Q: The target is the protein GrpE from Acidobacteriota, possibly just one domain of it.

Target sequence: MSLENPDSNSDVTASSGLDPEHQLAEATPAPEVADEVQKLTEERDALQDRLLRALAEADNARKRYARELQDARQLATAETARPFLSVVDSFDRAQAHAASGSVDELRKGMDLLHRQLLDAARKAGLEPIASQGQSFDPHLHEALEMVETTDAPDGQIVEELQRGYKLRDRLVRPAMVRVARRKG

Starting binder, the first template: SAEEIIEEALDRFSRAYKDFKDDLDKPVDDKEDRAKRVKKLKKLFKAALAFFLALADGDEVAEFILKLIS

The two are predicted to dock like this:
Amino acid sequence: MSLENPDSNSDVTASSGLDPEHQLAEATPAPEVADEVQKLTEERDALQDRLLRALAEADNARKRYARELQDARQLATAETARPFLSVVDSFDRAQAHAASGSVDELRKGMDLLHRQLLDAARKAGLEPIASQGQSFDPHLHEALEMVETTDAPDGQIVEELQRGYKLRDRLVRPAMVRVARRKG
Amino acid sequence: SAEEIIEEALDRFSRAYKDFKDDLDKPVDDKEDRAKRVKKLKKLFKAALAFFLALADGDEVAEFILKLIS
């Protein structure tokens, strides 16, 4: 496919100036070349139109995807807020009791708040790390002390000193543990 | 990182919860002592909110809830 038909400007041989008209590009492309330029122009225009439609379709898809993502975020925000409303209700009740000086009702309200908050955390994916009786795993546990014993296999956790937590599959903090060392 | 933010918020909530529970064992004789207890309760609620929001990653929920406790 040639876009380089050069016949619009032919070399003039009469640099001596005998015939000035030969110095100008008066050559009209041959009919076969003019037809080829026409076909190539029509093909280029058709390809440009297809490109513009494809770009518009991609832009429309991009806009639709962005809207769908935002809608999903709004739904996730509402679902996250729902358990917290129970915590807000517990706070309002506790505030009224604290102002009145009712210690027993305030203590009951605080125990409920604590349970509700931990339950909401578990629903969000916060899980305690199993320790007692498990094999030591340096990805989940931190050994603060080794204990020589015959009561447990080498490398087994014999005591949890501090509870560890993970959020889904990511470590928030390791469990602090004592690990058995077999007498050798 | 997000895990470090969640751990810090959990620690702050746990300390504030224990501090408030310990305060409930103290005698409260006058209006000033009750006002101090209410301030500790507000501090505990803010810590609980911060912990919950660290889990939820939701700024719009935070603003709504903060208006409710002011």

A: All structures and outcomes here are computed predictions, untested by experiment.

Q: Binder Lys21 forms a salt bridge with target Asp111, while Ile69 has no steady contact. Would a p.Lys21Arg/p.Ile69Leu variant be predicted to beat the template?

A: Probably not; they'd be even. Arg21 keeps the bridge and packs against target Arg107, and Leu69 reaches target Val88. Repulsion between the arginines may offset the added packing.

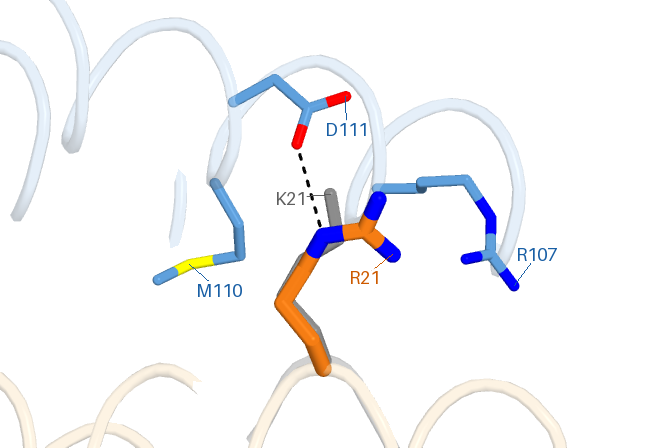
p.Lys21Arg beside target Arg107, Met110 and Asp111, with the old side chain gray, the new one orange and target residues blue. These views use one predicted model apiece and draw its polar contacts as dashes; the text counts only contacts that most of the models share.

Q: Neither Phe64 nor Ile69 touches the target consistently. Does p.Phe64Glu/p.Ile69Val help or hurt?

A: Neither, in the model. Glu64 grazes target Thr77 and Val69 meets Phe84, apparently too little to matter.

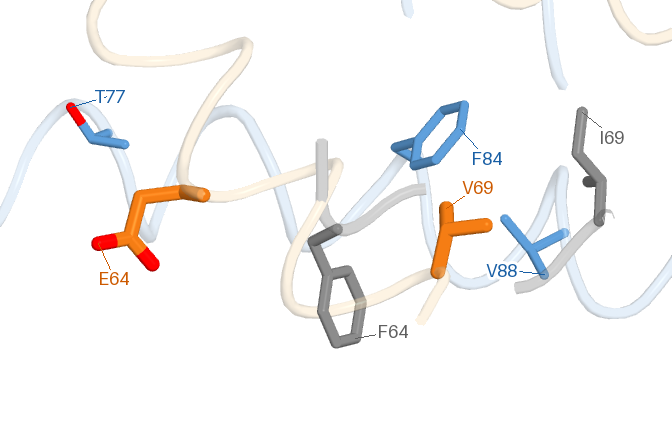
p.Phe64Glu/p.Ile69Val near target Thr77, Phe84 and Val88, with the old binder overlaid on the new pose.

Q: Leu10 rests on target Tyr165, and Leu41 on target Phe91, Ala94, Gln95 and Met110. Is p.Leu10Ala/p.Leu41Ala harmful or helpful to the complex?

A: Harmful, by prediction, and the binder cannot be placed confidently. Shortening both leucines probably removes needed hydrophobic packing.

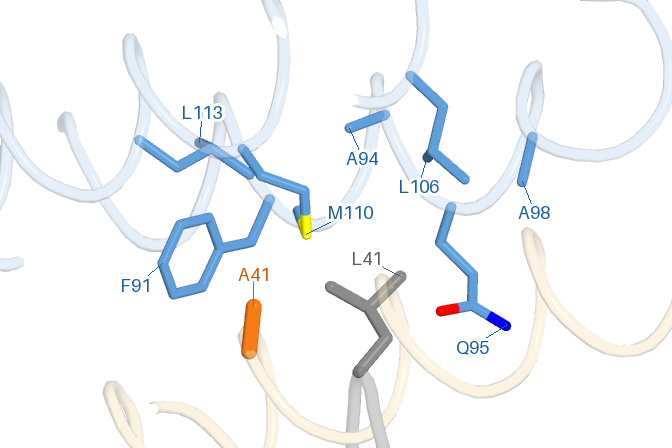
p.Leu41Ala amid target Phe91, Ala94, Gln95 and Met110.

Q: Phe20 contacts target Leu106 and Met110, and Leu24 contacts target Leu106 and Arg107. True or false: p.Phe20Tyr/p.Leu24Ile would outperform the template.

A: False, it is expected to underperform, and its position is uncertain. This greasy patch may dislike a hydroxyl, a differently branched side chain, or both.

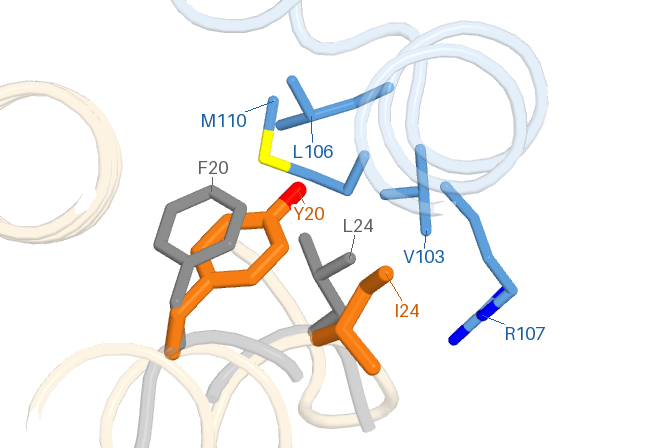
p.Phe20Tyr/p.Leu24Ile overlaid on the earlier pose, by target Leu106, Arg107 and Met110.

Q: What happens with p.Phe20Trp/p.Ile69His, replacing that same phenylalanine and the isoleucine without a steady partner?

A: Predicted binding weakens, again with no reliable placement. Both variants enlarging Phe20 fall short, suggesting limited room, though each carries a second mutation.

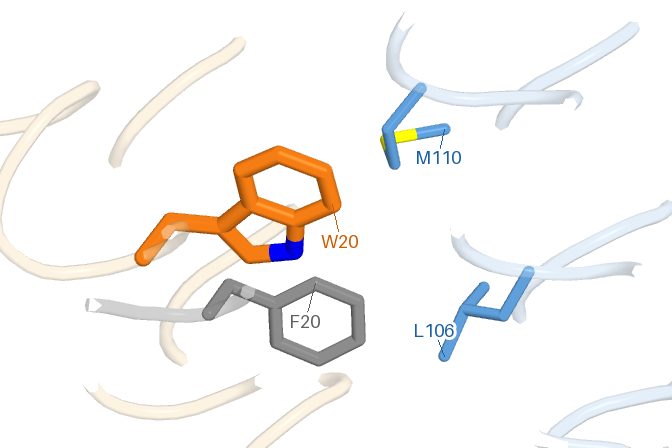
p.Phe20Trp next to target Leu106 and Met110.

Q: Ser14 has no regular partner, while Phe52 lies against target Phe84, Leu117 and Ala120. Would p.Ser14Glu/p.Phe52Ile bind better than the template?

A: Most likely, yes, by a large predicted margin, and it becomes the template. Glu14 forms a salt bridge with target Arg173, and Ile52 fits against target Phe84, Val87 and Leu117. Binder Leu10 also gains Arg173, while binder Leu44 and Ala48 gain target Phe91. The charge pair and closer seating could both contribute.

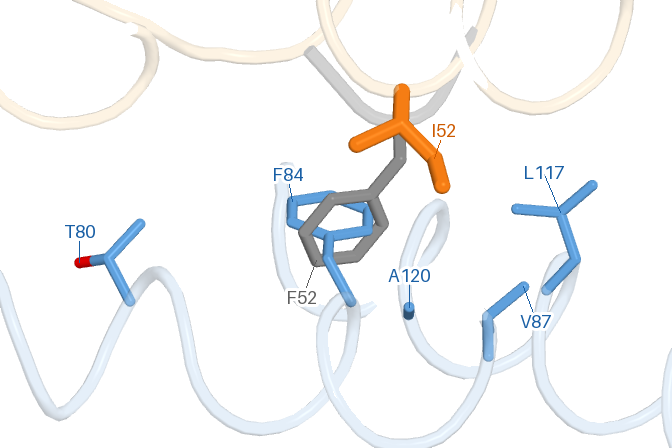
p.Phe52Ile among target Phe84, Val87, Leu117 and Ala120.

Q: Leu41 still sits by target Phe91, Ala94, Gln95 and Met110, and Val61 touches target Thr77 and Thr80. Does p.Leu41Gln/p.Val61Phe help or hurt?

A: It hurts badly in the prediction. Gln41 only brushes the target, Phe61 meets target Thr77 and Ala81, and binder Glu7, Phe20 and Val38 lose contacts. A polar amide probably suits the leucine's pocket poorly, though the bulkier Phe61 may share the blame.

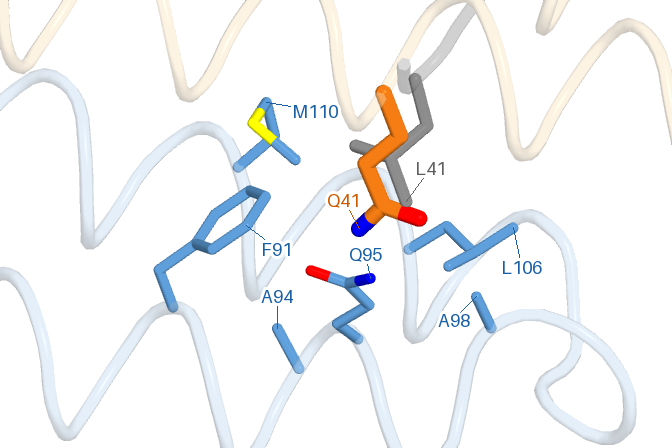
p.Leu41Gln near target Phe91, Ala94, Gln95 and Met110.

Q: Glu14 pairs with target Arg173, and Val61 lies on the two target threonines. Is p.Glu14Lys/p.Val61Ala harmful or helpful?

A: Very harmful, as modelled. Lys14 hydrogen-bonds to target Tyr165 but brings positive charge near Arg173, and Ala61 keeps only Thr77. Binder Glu3, Glu7 and Leu10 lose contacts with the target's strands. Repulsion and reduced packing may add up.

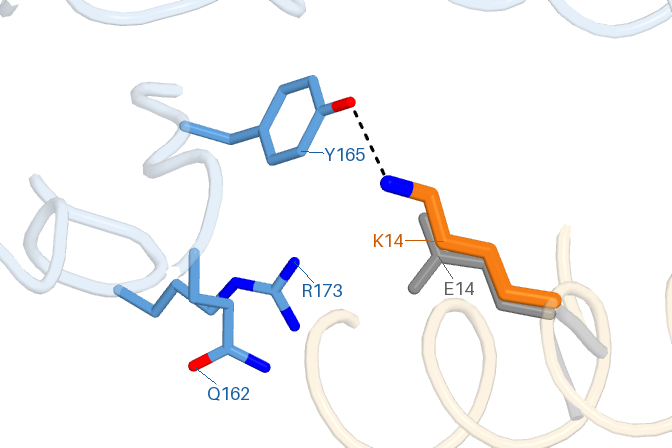
p.Glu14Lys beside target Gln162, Tyr165 and Arg173.

Q: Leu41 occupies its pocket by target Phe91, and Lys42 grazes target Gln95. True or false: p.Leu41Phe/p.Lys42Met would outperform the template.

A: False, it should underperform. Both new residues keep the old partners, but binder Leu44 loses target Phe91 and binder Ile65 loses target Ala81. The larger ring may nudge the binder out of place.

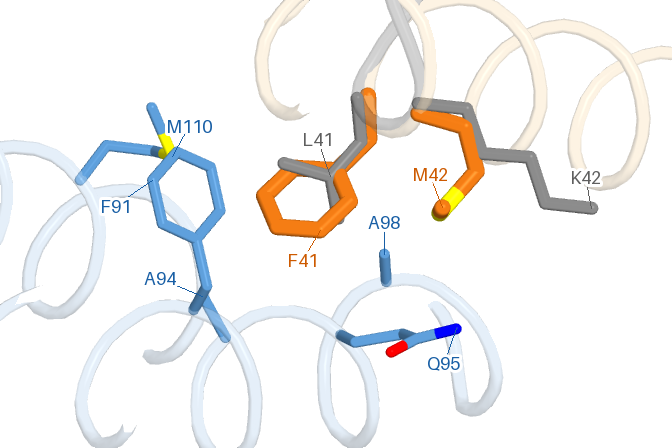
p.Leu41Phe/p.Lys42Met by target Phe91, Ala94, Gln95 and Met110.

Q: Ile6 touches target Val172, and Phe45 touches target Phe91. What happens with p.Ile6Val/p.Phe45Tyr?

A: Predicted binding improves, and this becomes the template. Both residues keep the same partners, so the contacts don't explain the gain.

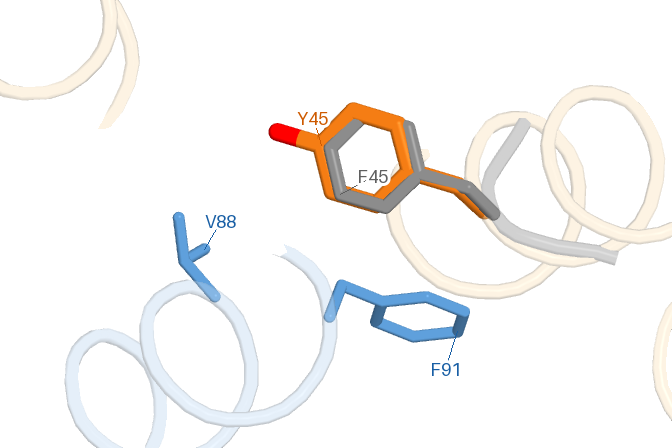
p.Phe45Tyr beside target Val88 and Phe91.

Q: Glu14 bridges to target Arg173, and Tyr45 leans on target Phe91. Would p.Glu14Lys/p.Tyr45Lys be expected to beat the template?

A: Probably not; they'd be level. Lys14 again bonds to target Tyr165 near the like-charged Arg173, which binder Leu10 loses. However, binder Glu7 and Asp11 now pair with that arginine, and Lys45 keeps Phe91 while bridging to target Asp92. These new pairs may compensate, so Glu14 is not indispensable.

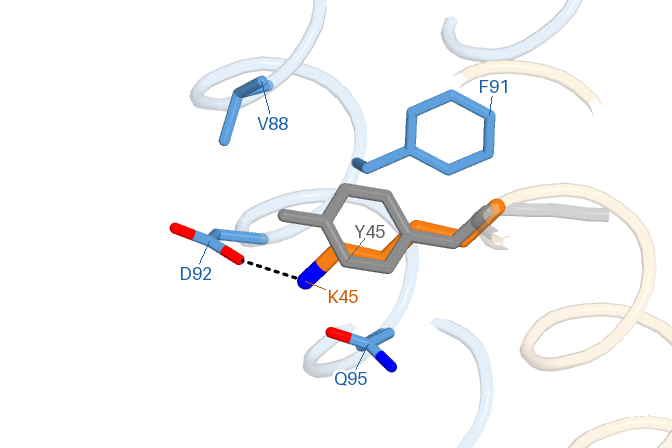
p.Tyr45Lys near target Phe91, Asp92 and Gln95.

Q: Leu44 and Tyr45 both contact target Phe91. Does p.Leu44Ala/p.Tyr45Lys help or hurt?

A: Neither, by prediction. Both still touch Phe91, and Lys45 adds the Asp92 bridge and a hydrogen bond to target Gln95. Binder Phe20 loses target Leu106, so polar gains may balance thinner packing.

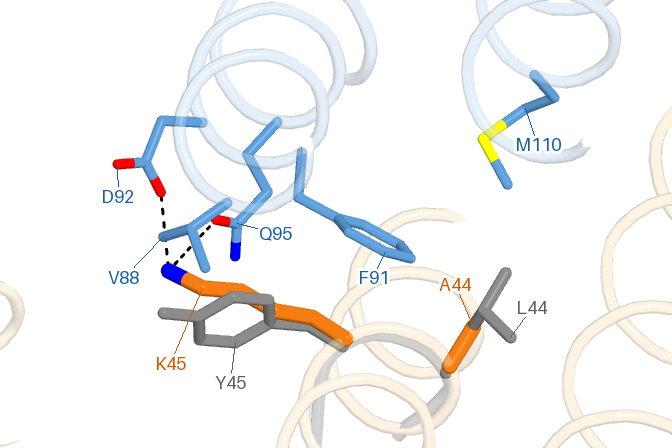
p.Leu44Ala/p.Tyr45Lys around target Phe91, Asp92, Gln95 and Met110.

Q: Glu14 has its bridge to target Arg173, and Phe64 now covers target Thr77, Ala78 and Ala81. Is p.Glu14Gln/p.Phe64Trp harmful or helpful?

A: The model finds it severely harmful. Gln14 offers Arg173 only a hydrogen bond, and Trp64 sits on target Ala81 and Leu85. Binder Leu10, Leu55 and Ile65 lose contacts. The bridge goes unreplaced and tryptophan may displace the binder's third helix, but the effects can't be separated.

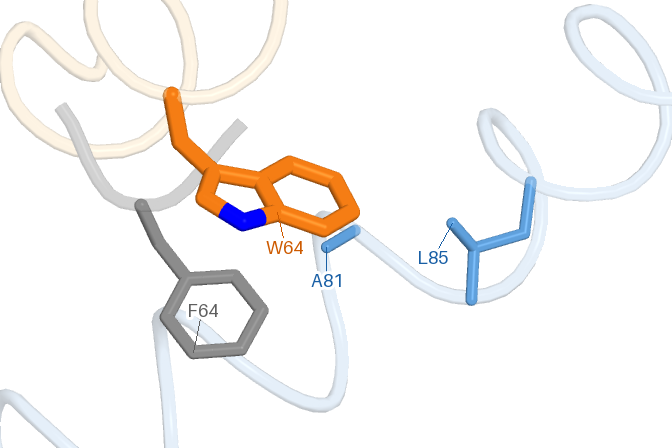
p.Phe64Trp by target Ala81 and Leu85, with the old binder overlaid on the new pose.

Q: Glu3 packs against target Arg170 and Val172, forming a salt bridge with the arginine, and Leu41 fills its usual pocket. True or false: p.Glu3Ala/p.Leu41Ala would outperform the template.

A: False, it is predicted to do worse. Ala3 just skims target Leu171 and Val172, and Ala41 skims target Ala98. Although binder Val61 gains target Ala81, that presumably cannot repay a lost bridge and a vacated pocket.

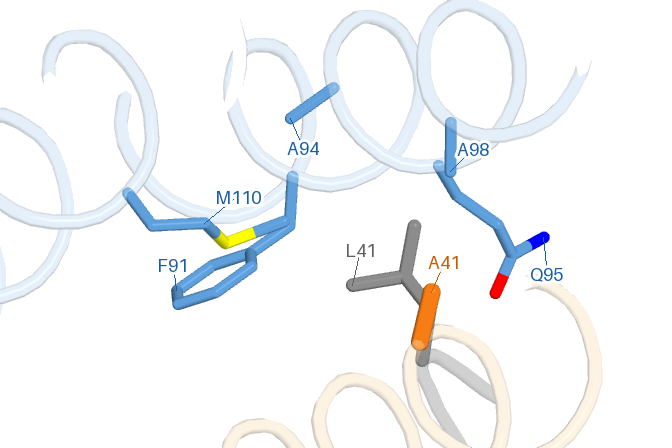
p.Leu41Ala facing target Phe91, Ala94, Ala98 and Met110.

Q: What happens with p.Glu3Ala/p.Tyr45Ile, replacing the partners of target Arg170 and Phe91?

A: Modelled binding gets much weaker. Ala3 retains only target Val172, while Ile45 touches target Phe91 and Gln95. Binder Leu41 and Leu44 both leave Phe91, the latter moving to target Met110. Disturbed packing there probably compounds the missing bridge.

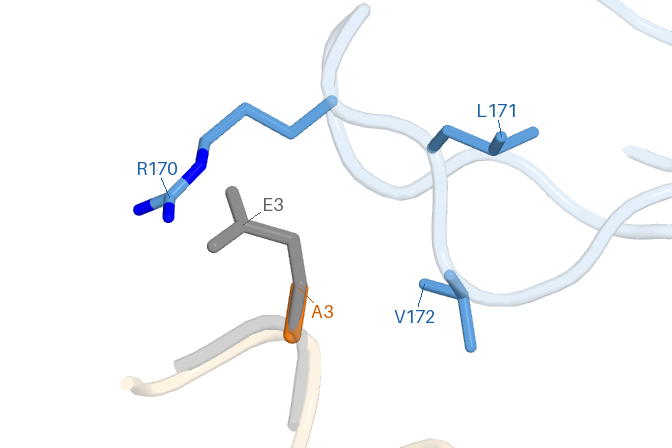
p.Glu3Ala near target Arg170, Leu171 and Val172.

Q: Val6 contacts target Val172, and Arg34 has no steady partner. Would p.Val6Thr/p.Arg34Phe beat the template?

A: Probably not; it is predicted to fall far short, with no trustworthy placement. Threonine may be too polar for that hydrophobic spot, but the effect of Phe34 is unknown.

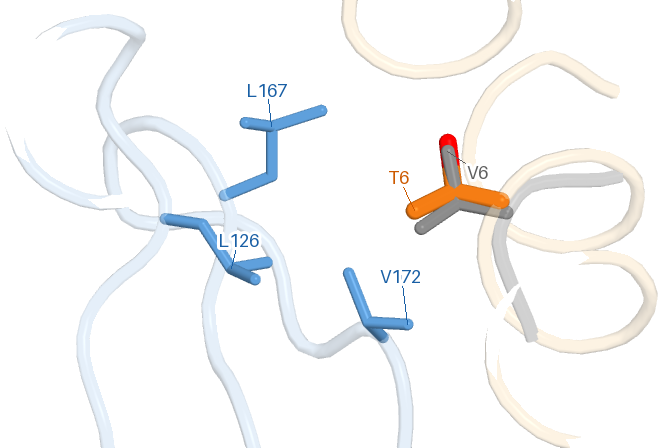
p.Val6Thr beside target Leu126, Leu167 and Val172.

Q: Tyr17 lies against target Met110 and His114, and Tyr45 against target Phe91. Does p.Tyr17Phe/p.Tyr45Lys help or hurt?

A: It helps in the prediction and becomes the template. Phe17 keeps both partners, and Lys45 lays its hydrocarbon stem on Phe91 while bridging to target Asp92. Lys45 only ties in its earlier pairings, so either those companions mask its benefit or removing the hydroxyl at position 17 contributes.

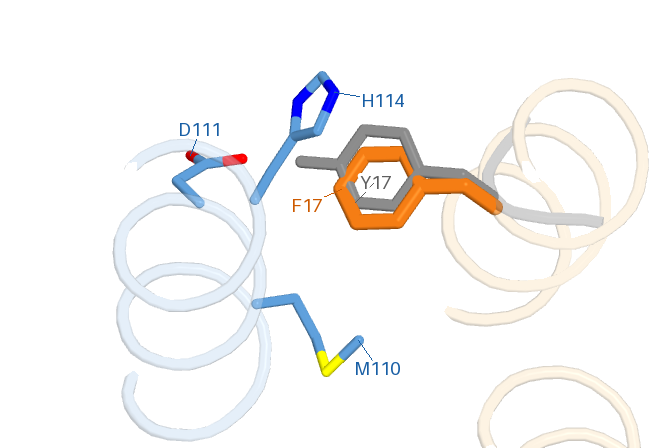
p.Tyr17Phe by target Met110, Asp111 and His114.

Q: Glu7 touches target Val172 and Arg173, and Ile52 touches target Phe84 and Leu117. Is p.Glu7Ala/p.Ile52Phe harmful or helpful?

A: Neither; it is computed to be roughly neutral, so the template stays. Ala7 keeps only Val172, while Phe52 adds target Val87 and Ala120. Binder Val38 and Lys42 gain contacts, Leu55 switches partners, Phe13 loses target His114, and Glu60 loses its bridge to target Arg73. These shifts seem to cancel.

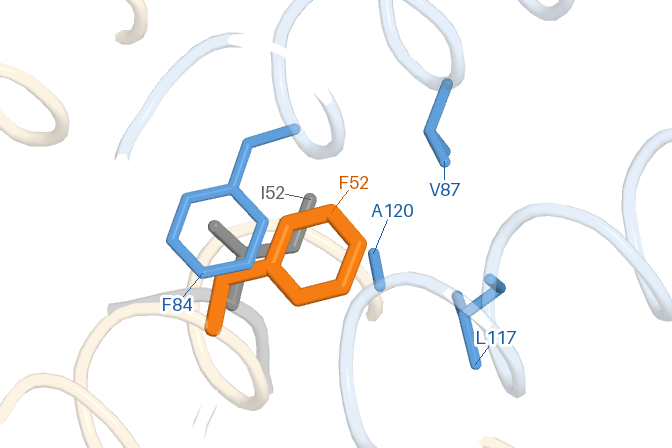
p.Ile52Phe among target Phe84, Val87, Leu117 and Ala120.

Q: Which design comes out best overall?

A: The one carrying p.Ile6Val/p.Ser14Glu/p.Tyr17Phe/p.Phe45Lys/p.Phe52Ile. It has a confidently modelled interface and is predicted to bind far better than the start.

Final sequence: SAEEIVEEALDRFERAFKDFKDDLDKPVDDKEDRAKRVKKLKKLKKAALAFILALADGDEVAEFILKLIS

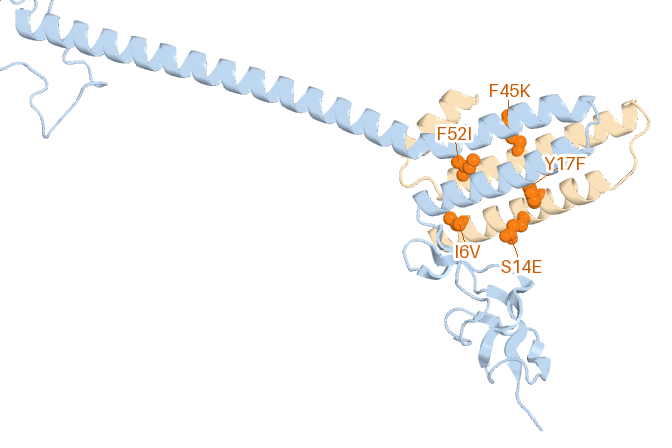
The final complex, with the target pale blue, the binder pale orange and side chains that differ from the start as orange spheres.

Q: What does this target want from a binder?

A: The predictions favor well-fitted hydrophobic side chains along the target's helices. Binder Leu41 sits by target Phe91 and Met110, and every variant replacing it fares worse. Binder Phe13, Phe17, Phe20 and Leu24 cover the stretch from target Leu106 to Leu117. Binder position 52 appears to accept isoleucine or phenylalanine against target Phe84, while binder Val61 and Phe64 cover target Thr77.

They also favor complementary charges around that core: binder Glu3 and Glu14 for target Arg170 and Arg173, and binder Lys21 and Lys45 for target Asp111 and Asp92. The final model also pairs binder Asp25 and Glu60 with target Arg107 and Arg73.

They argue against shrinking, enlarging or adding polarity at binder position 41, enlarging Phe20, and removing an acidic partner of Arg170 or Arg173 without compensation. Since all mutations come in pairs, these preferences for individual positions remain inferences.